Q: The target is ribosome hibernation promoting factor: MKINLSGHHVEVNDSIKEHIEEKFSKIANHFPTLIALDVIISKEHHKHQVELTTTYEGGRISATGTDEVMYPAIASAAKKLDAALKHRKGQLKANLHTKPDPTTPEIAHEKVQEMNLA

The starting minibinder is: PSVDEMIDAGLEVAAEPDPDGYTFLRLSFRGRSVMAAAESSDSEIRAEIRRKFARLRAEVEAEEAQ

Computed backbone of the complex, before any changes:
Amino acid sequence: MKINLSGHHVEVNDSIKEHIEEKFSKIANHFPTLIALDVIISKEHHKHQVELTTTYEGGRISATGTDEVMYPAIASAAKKLDAALKHRKGQLKANLHTKPDPTTPEIAHEKVQEMNLA
Amino acid sequence: PSVDEMIDAGLEVAAEPDPDGYTFLRLSFRGRSVMAAAESSDSEIRAEIRRKFARLRAEVEAEEAQ
Repeated sequence: MKINLSGHHVEVNDSIKEHIEEKFSKIANHFPTLIALDVIISKEHHKHQVELTTTYEGGRISATGTDEVMYPAIASAAKKLDAALKHRKGQLKANLHTKPDPTTPEIAHEKVQEMNLA
Repeated sequence: PSVDEMIDAGLEVAAEPDPDGYTFLRLSFRGRSVMAAAESSDSEIRAEIRRKFARLRAEVEAEEAQ
């Protein structure tokens, strides 16, 4: 299992690397088939952006966290990555290819489709 | 670019909201794909689509240059 960590306009030290390895170990326990994690930490003005990319069951999954403080940005990205991995795992286990049903005309499905036309 | 402009350029995008407050995005461009999670506000979803499309497009352009 490999973690590829890079920084853009931010210095990457051993403390940051150890923190990321801790977060990734939790995700790896839930998803033991993960081989590698690409981590890009960047800073723009006063905000940190952390992008995580991995491959799960032949599909690429990515998550981005943003925060004024680096460690919360990492935590946000890891939480989104875990959610995306869980979502993909659920899709692969479902044999029925069931779509989420809308509950009202104002649900996020309808809003997202309208945005895709703008 | 707007999401509409990205779709005109060849981006395929699908969105599935989740009860836990995330919207899951699947993006495909020229045979490359990625799944991502975004917070379910309009601005966050658009920003995530733009980031992932830029990445996919850059990867395609890099391979075509080889």

A: Every structure and binding outcome here comes from computation, not from experiment.

Q: What does p.Val13Asp do? Binder Val13, in strand 1, has no stable contact with the target.

A: It is expected to reduce affinity greatly, and no reliable binding pose emerges. A charged residue poorly suited to strands may disturb the binder's own fold. Val13 stays.

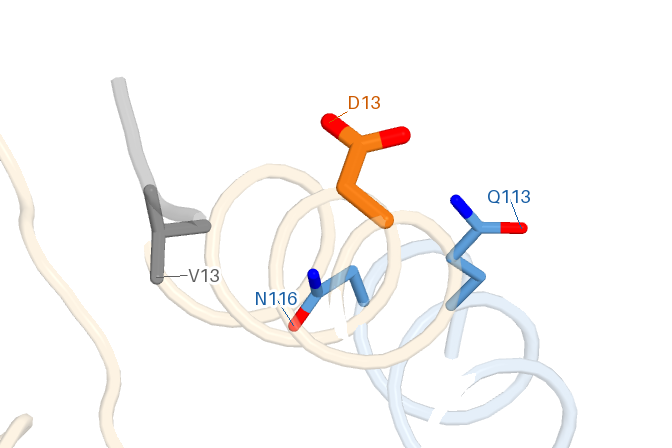
Change p.Val13Asp is overlaid on the earlier pose, with the old side chain gray, the new one orange, and target Gln113 and Asn116 blue. Here and below, any dashes link polar atoms that lie close in one sampled model; the text follows the consensus of the predictions, so the two can differ.

Q: Binder Lys52, in helix 2, forms a salt bridge with target Glu51 and hydrogen bonds to Ser62 and Thr64. What about p.Lys52Gln?

A: Predicted affinity is higher, making this the best design so far. Gln52 keeps only the Ser62 bond, while binder Arg55 gains one to target Thr53. Arg55 already pairs with target Glu51, so a second positive charge may be unnecessary.

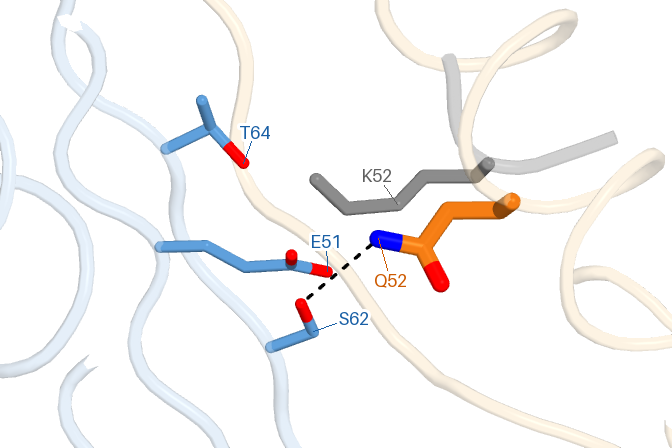
Change p.Lys52Gln appears with target Glu51, Ser62 and Thr64.

Q: And p.Asp42Phe + p.Glu48Tyr? These binder helix 2 residues graze target Met115 and Thr64, respectively.

A: The variant ranks far worse and is dropped. It cannot be placed reliably on the target. Replacing two acids with bulky rings may disrupt the helix's fit, but neither change can be blamed alone.

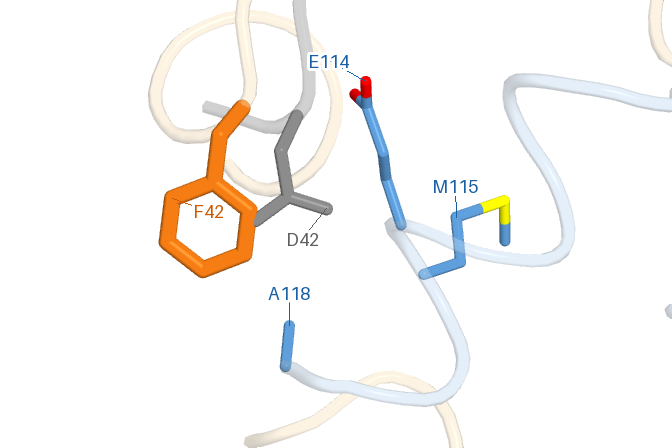
Change p.Asp42Phe is overlaid on the earlier pose beside target Glu114, Met115 and Ala118.

Q: In strand 3, binder Met35 rests against target Ile61, His87 and Arg88, and pairs its backbone with Arg60 and Ser62. How does p.Met35Tyr fare?

A: Predicted affinity is about the same, so Met35 stays. Tyrosine loses the His87 contact but keeps the rest, suggesting that another large, uncharged side chain can serve here.

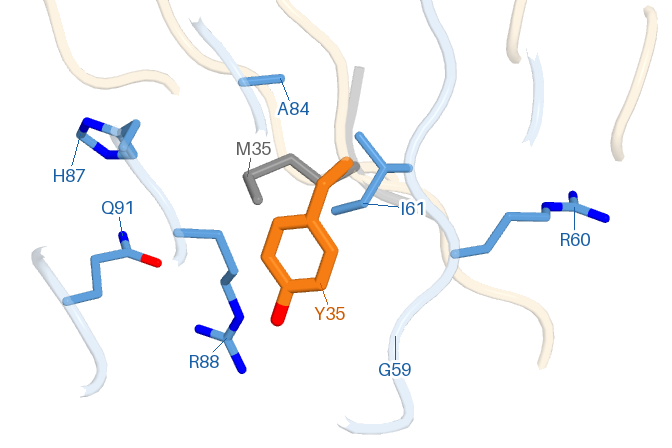
Change p.Met35Tyr is shown with target Arg60, Ile61, His87 and Arg88.

Q: What of p.Glu48Gln, where the binder's glutamate only brushes target Thr64?

A: It is expected to hurt, and Glu48 remains. Gln48 still brushes Thr64, and binder Ala37 even gains a backbone hydrogen bond with target Ser62, so the contacts don't explain the loss. The negative charge may matter.

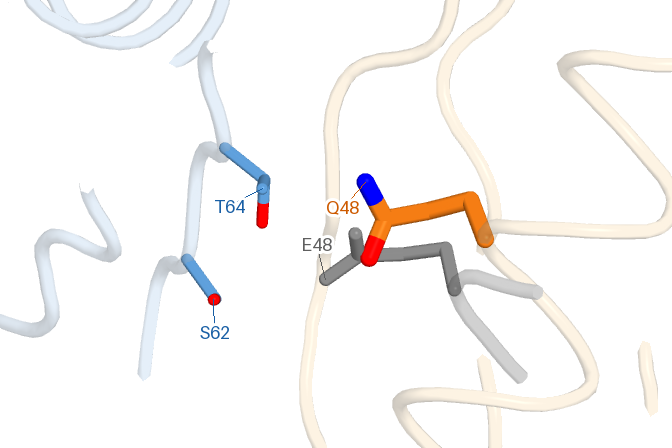
Target Ser62 and Thr64 are drawn beside p.Glu48Gln.

Q: Binder Arg46, in helix 2, lightly touches target Ala118. What happens with p.Arg46Ile?

A: The ranking hardly moves, so Arg46 stays. Isoleucine settles against target Met115 and Asn116 without evident benefit.

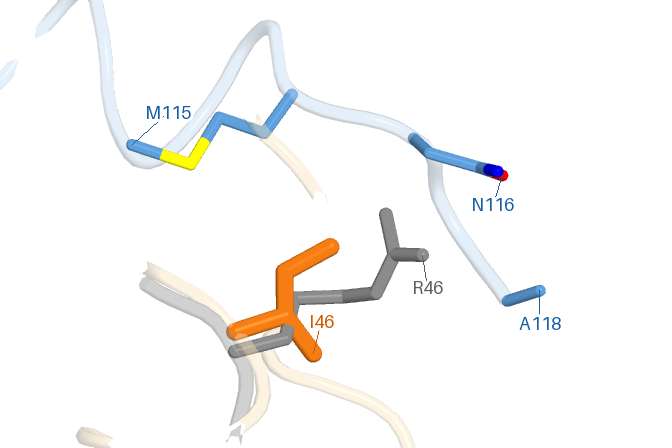
Change p.Arg46Ile appears with target Met115, Asn116 and Ala118.

Q: How about p.Ala14Leu + p.Arg32Lys? Binder Ala14, in strand 1, lacks a lasting target contact, while Arg32, in strand 3, lies near the similarly charged target Arg60.

A: Together they leave predicted affinity essentially unchanged and are not kept. Neither new residue engages the target consistently, and losing the close arginine pairing brings no net gain.

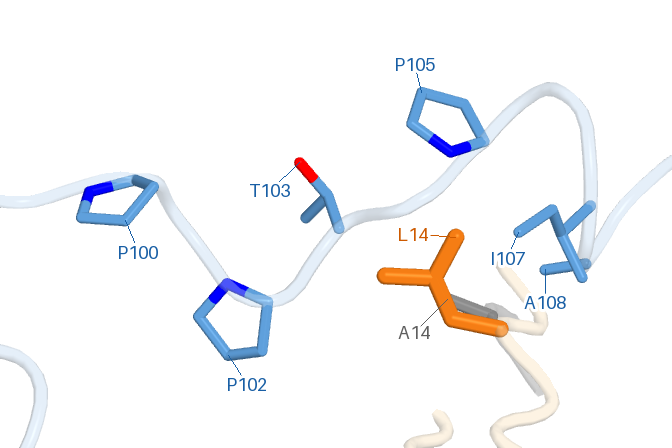
Change p.Ala14Leu is shown with target Pro105, Ile107 and Ala108.

Q: Binder Ser40, in a loop, grazes target Lys111, and binder Glu59, in helix 2, forms a salt bridge with target Arg60. What does p.Ser40Met + p.Glu59Gln do?

A: Predicted affinity is much lower, so both are discarded. Neither replacement holds a target contact. Losing the salt bridge is a plausible cause, though the loop change could contribute.

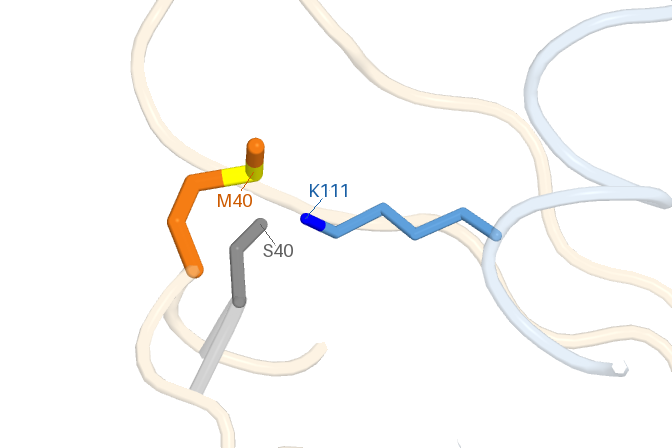
Target Lys111 is drawn beside p.Ser40Met.

Q: And p.Val34His, in strand 3, where the binder's valine sits against target Arg60 and Ile61?

A: It is expected to hurt badly, so Val34 stays. Histidine keeps Arg60 but loses Ile61, and binder Gln52 loses its bond to target Ser62. Contacts gained elsewhere do not compensate. A compact, nonpolar side chain probably fits these paired strands better than a polar ring.

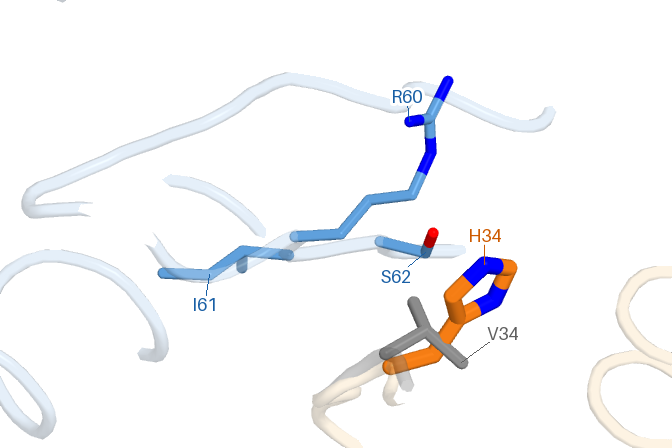
Change p.Val34His appears with target Arg60, Ile61 and Ser62.

Q: Binder Asp4, in helix 1, has no regular target partner, and binder Arg26, in strand 2, is close to target Arg88. What about p.Asp4Arg + p.Arg26Thr?

A: The pair is expected to enhance affinity and joins the best design so far. Arg4 lies against target Asn116 and makes a backbone hydrogen bond to it, while Thr26 has no lasting target contact. The gain could reflect the new contact, less repulsion from Arg88, or both.

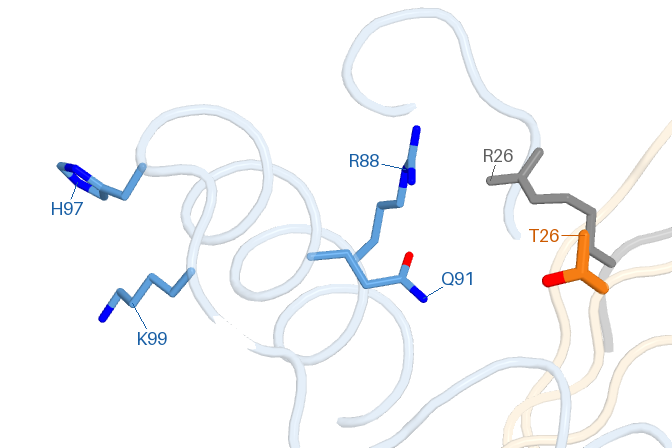
Change p.Arg26Thr is shown with target Arg88, Gln91, His97 and Lys99.

Q: Binder Gln52 hydrogen bonds to target Ser62. How does p.Gln52Arg compare?

A: It ranks about level, so Gln52 stays. Arginine keeps that bond and adds a salt bridge with target Glu51, but binder Arg55 loses its bond to target Thr53. As with lysine, a positive charge here seems to offer no net advantage.

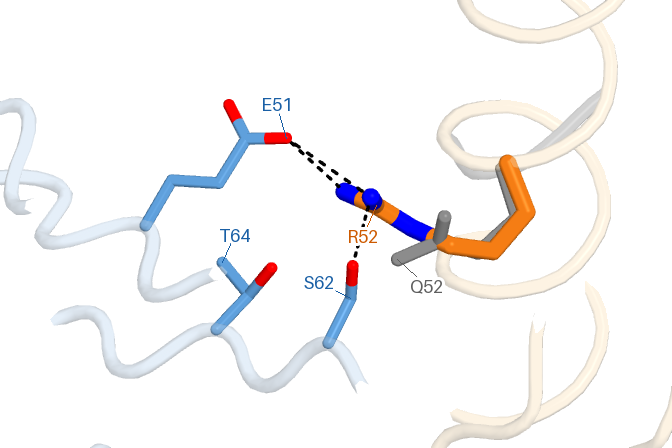
Target Glu51, Ser62 and Thr64 are drawn around p.Gln52Arg.

Q: What about p.Phe24Ser + p.Glu48Thr? Binder Phe24, in strand 2, covers target Ala83, Ala84 and His87, and binder Glu48 skims target Thr64.

A: This is expected to reduce affinity and is set aside. Ser24 reaches only His87, and Thr48 has no stable target contact. Lost ring packing probably matters, but removing the charge at position 48 was unfavorable alone, so either change may be responsible.

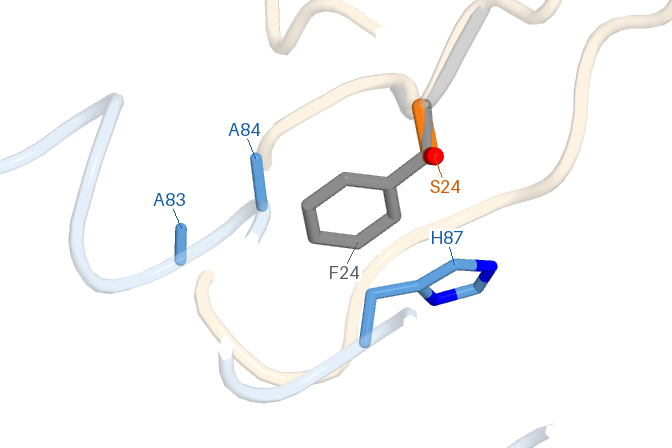
Change p.Phe24Ser appears with target Ala83, Ala84 and His87.

Q: Also in strand 2, binder Tyr22 leans on target Lys80 and Ala83. What does p.Tyr22Leu do?

A: Predicted affinity scarcely changes, and Tyr22 is retained. Leucine only just reaches those residues, so close packing here appears dispensable.

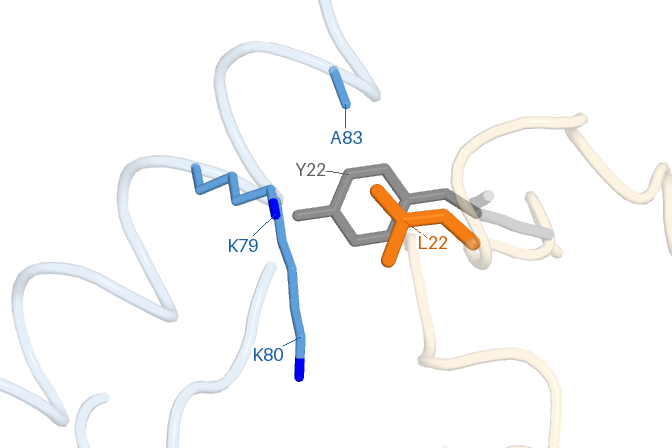
Change p.Tyr22Leu is shown with target Lys79, Lys80 and Ala83.

Q: And p.Asp18Leu, in strand 1, where the binder's aspartate makes no consistent target contact?

A: It is expected to help and gives the new best design so far. Leu18 nestles against target Ala83 and His87, and binder Met35 gains contact with target Gly59. Binder Tyr22 and Phe24 give up Ala83, and binder Glu16 stops packing against His87. Leucine probably covers this helix face better than a short, charged side chain can.

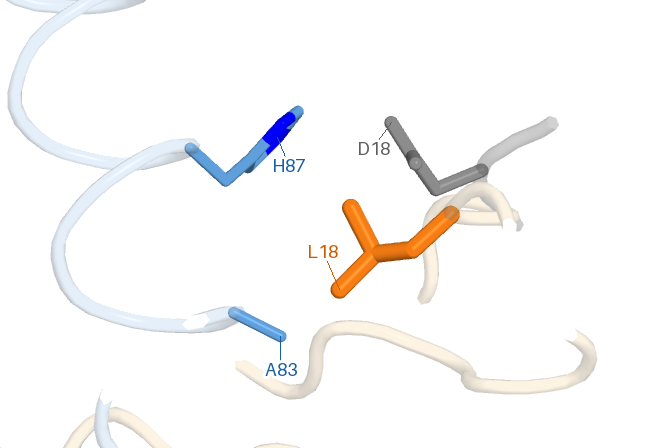
Target Ala83 and His87 are drawn beside p.Asp18Leu.

Q: Besides its backbone pairing, binder Met35 now touches target Gly59, Ile61 and Arg88, while binder Ala37, on the same strand, meets target Lys80. How does p.Met35Glu + p.Ala37Val fare?

A: It ranks worse and is not kept. Glu35 retains the backbone bonds but trades its packing for a salt bridge with Arg88. Val37 adds target Ala84, and target Ala83 passes from binder Leu18 to Tyr22. The charge pair may not repay the lost packing, or valine may crowd the site.

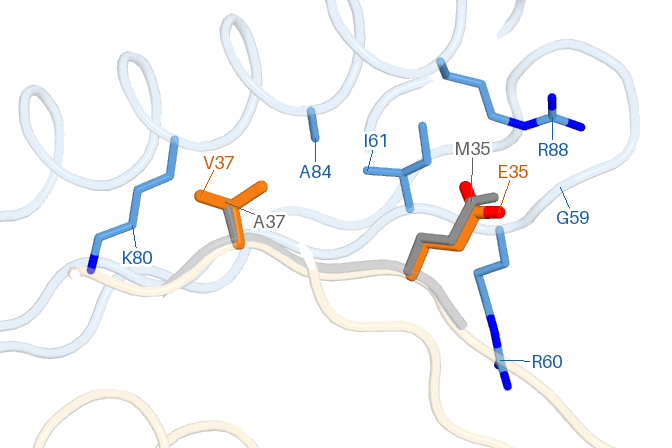
Changes p.Met35Glu + p.Ala37Val appear with target Gly59, Ile61, Lys80, Ala84 and Arg88.

Q: Binder Asp42 now rests against target Met115. What happens with p.Asp42Ile?

A: Predicted affinity is similar, so Asp42 stays. Binder Ile42 and Val3 contact target Leu117, while binder Arg46 shifts its hydrogen bond from the backbone of target Met115 to that of Ala118. The target's tail seems to accommodate either arrangement.

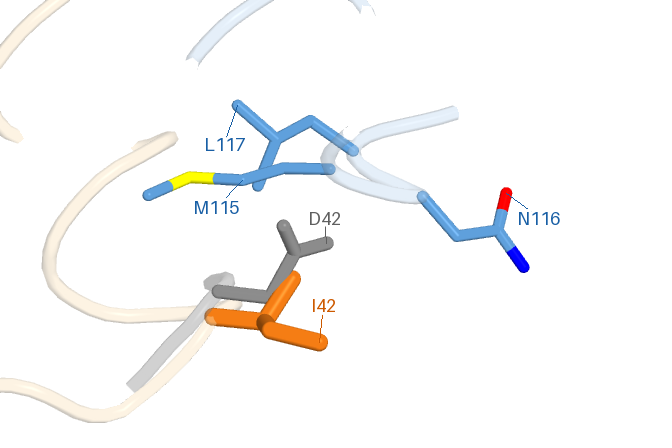
Change p.Asp42Ile is shown with target Met115, Asn116 and Leu117.

Q: Which design is best overall?

A: The one carrying p.Asp4Arg + p.Asp18Leu + p.Arg26Thr + p.Lys52Gln, whose predicted affinity is far higher than the start's: PSVREMIDAGLEVAAEPLPDGYTFLTLSFRGRSVMAAAESSDSEIRAEIRRQFARLRAEVEAEEAQ

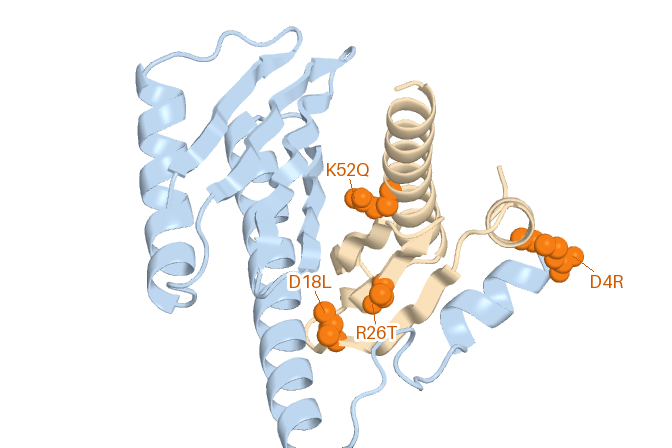
The final complex shows the target pale blue, the binder pale orange, and side chains differing from the start as orange spheres.

Q: What does this target want from a binder?

A: The predictions favor a binder strand paired with the backbone of target Arg60 and Ser62, with compact, nonpolar Val34 and a large, uncharged residue at 35. They favor hydrophobic cover of target Ala83, Ala84 and His87 from binder Leu18 and probably Phe24. On binder helix 2, they prefer glutamine to lysine at 52, with arginine comparable to glutamine, and support keeping Glu48 and probably Glu59, the partner of target Arg60. Binder Arg4 and Thr26 are supported only as a pair, while positions 22, 42 and 46 show some tolerance.

They argue against aspartate at binder position 13 and histidine at 34. Less certainly, because the changes came in pairs, they also disfavor aromatic rings at 42 and 48 together, and exchanging the packing at 35 for a charge.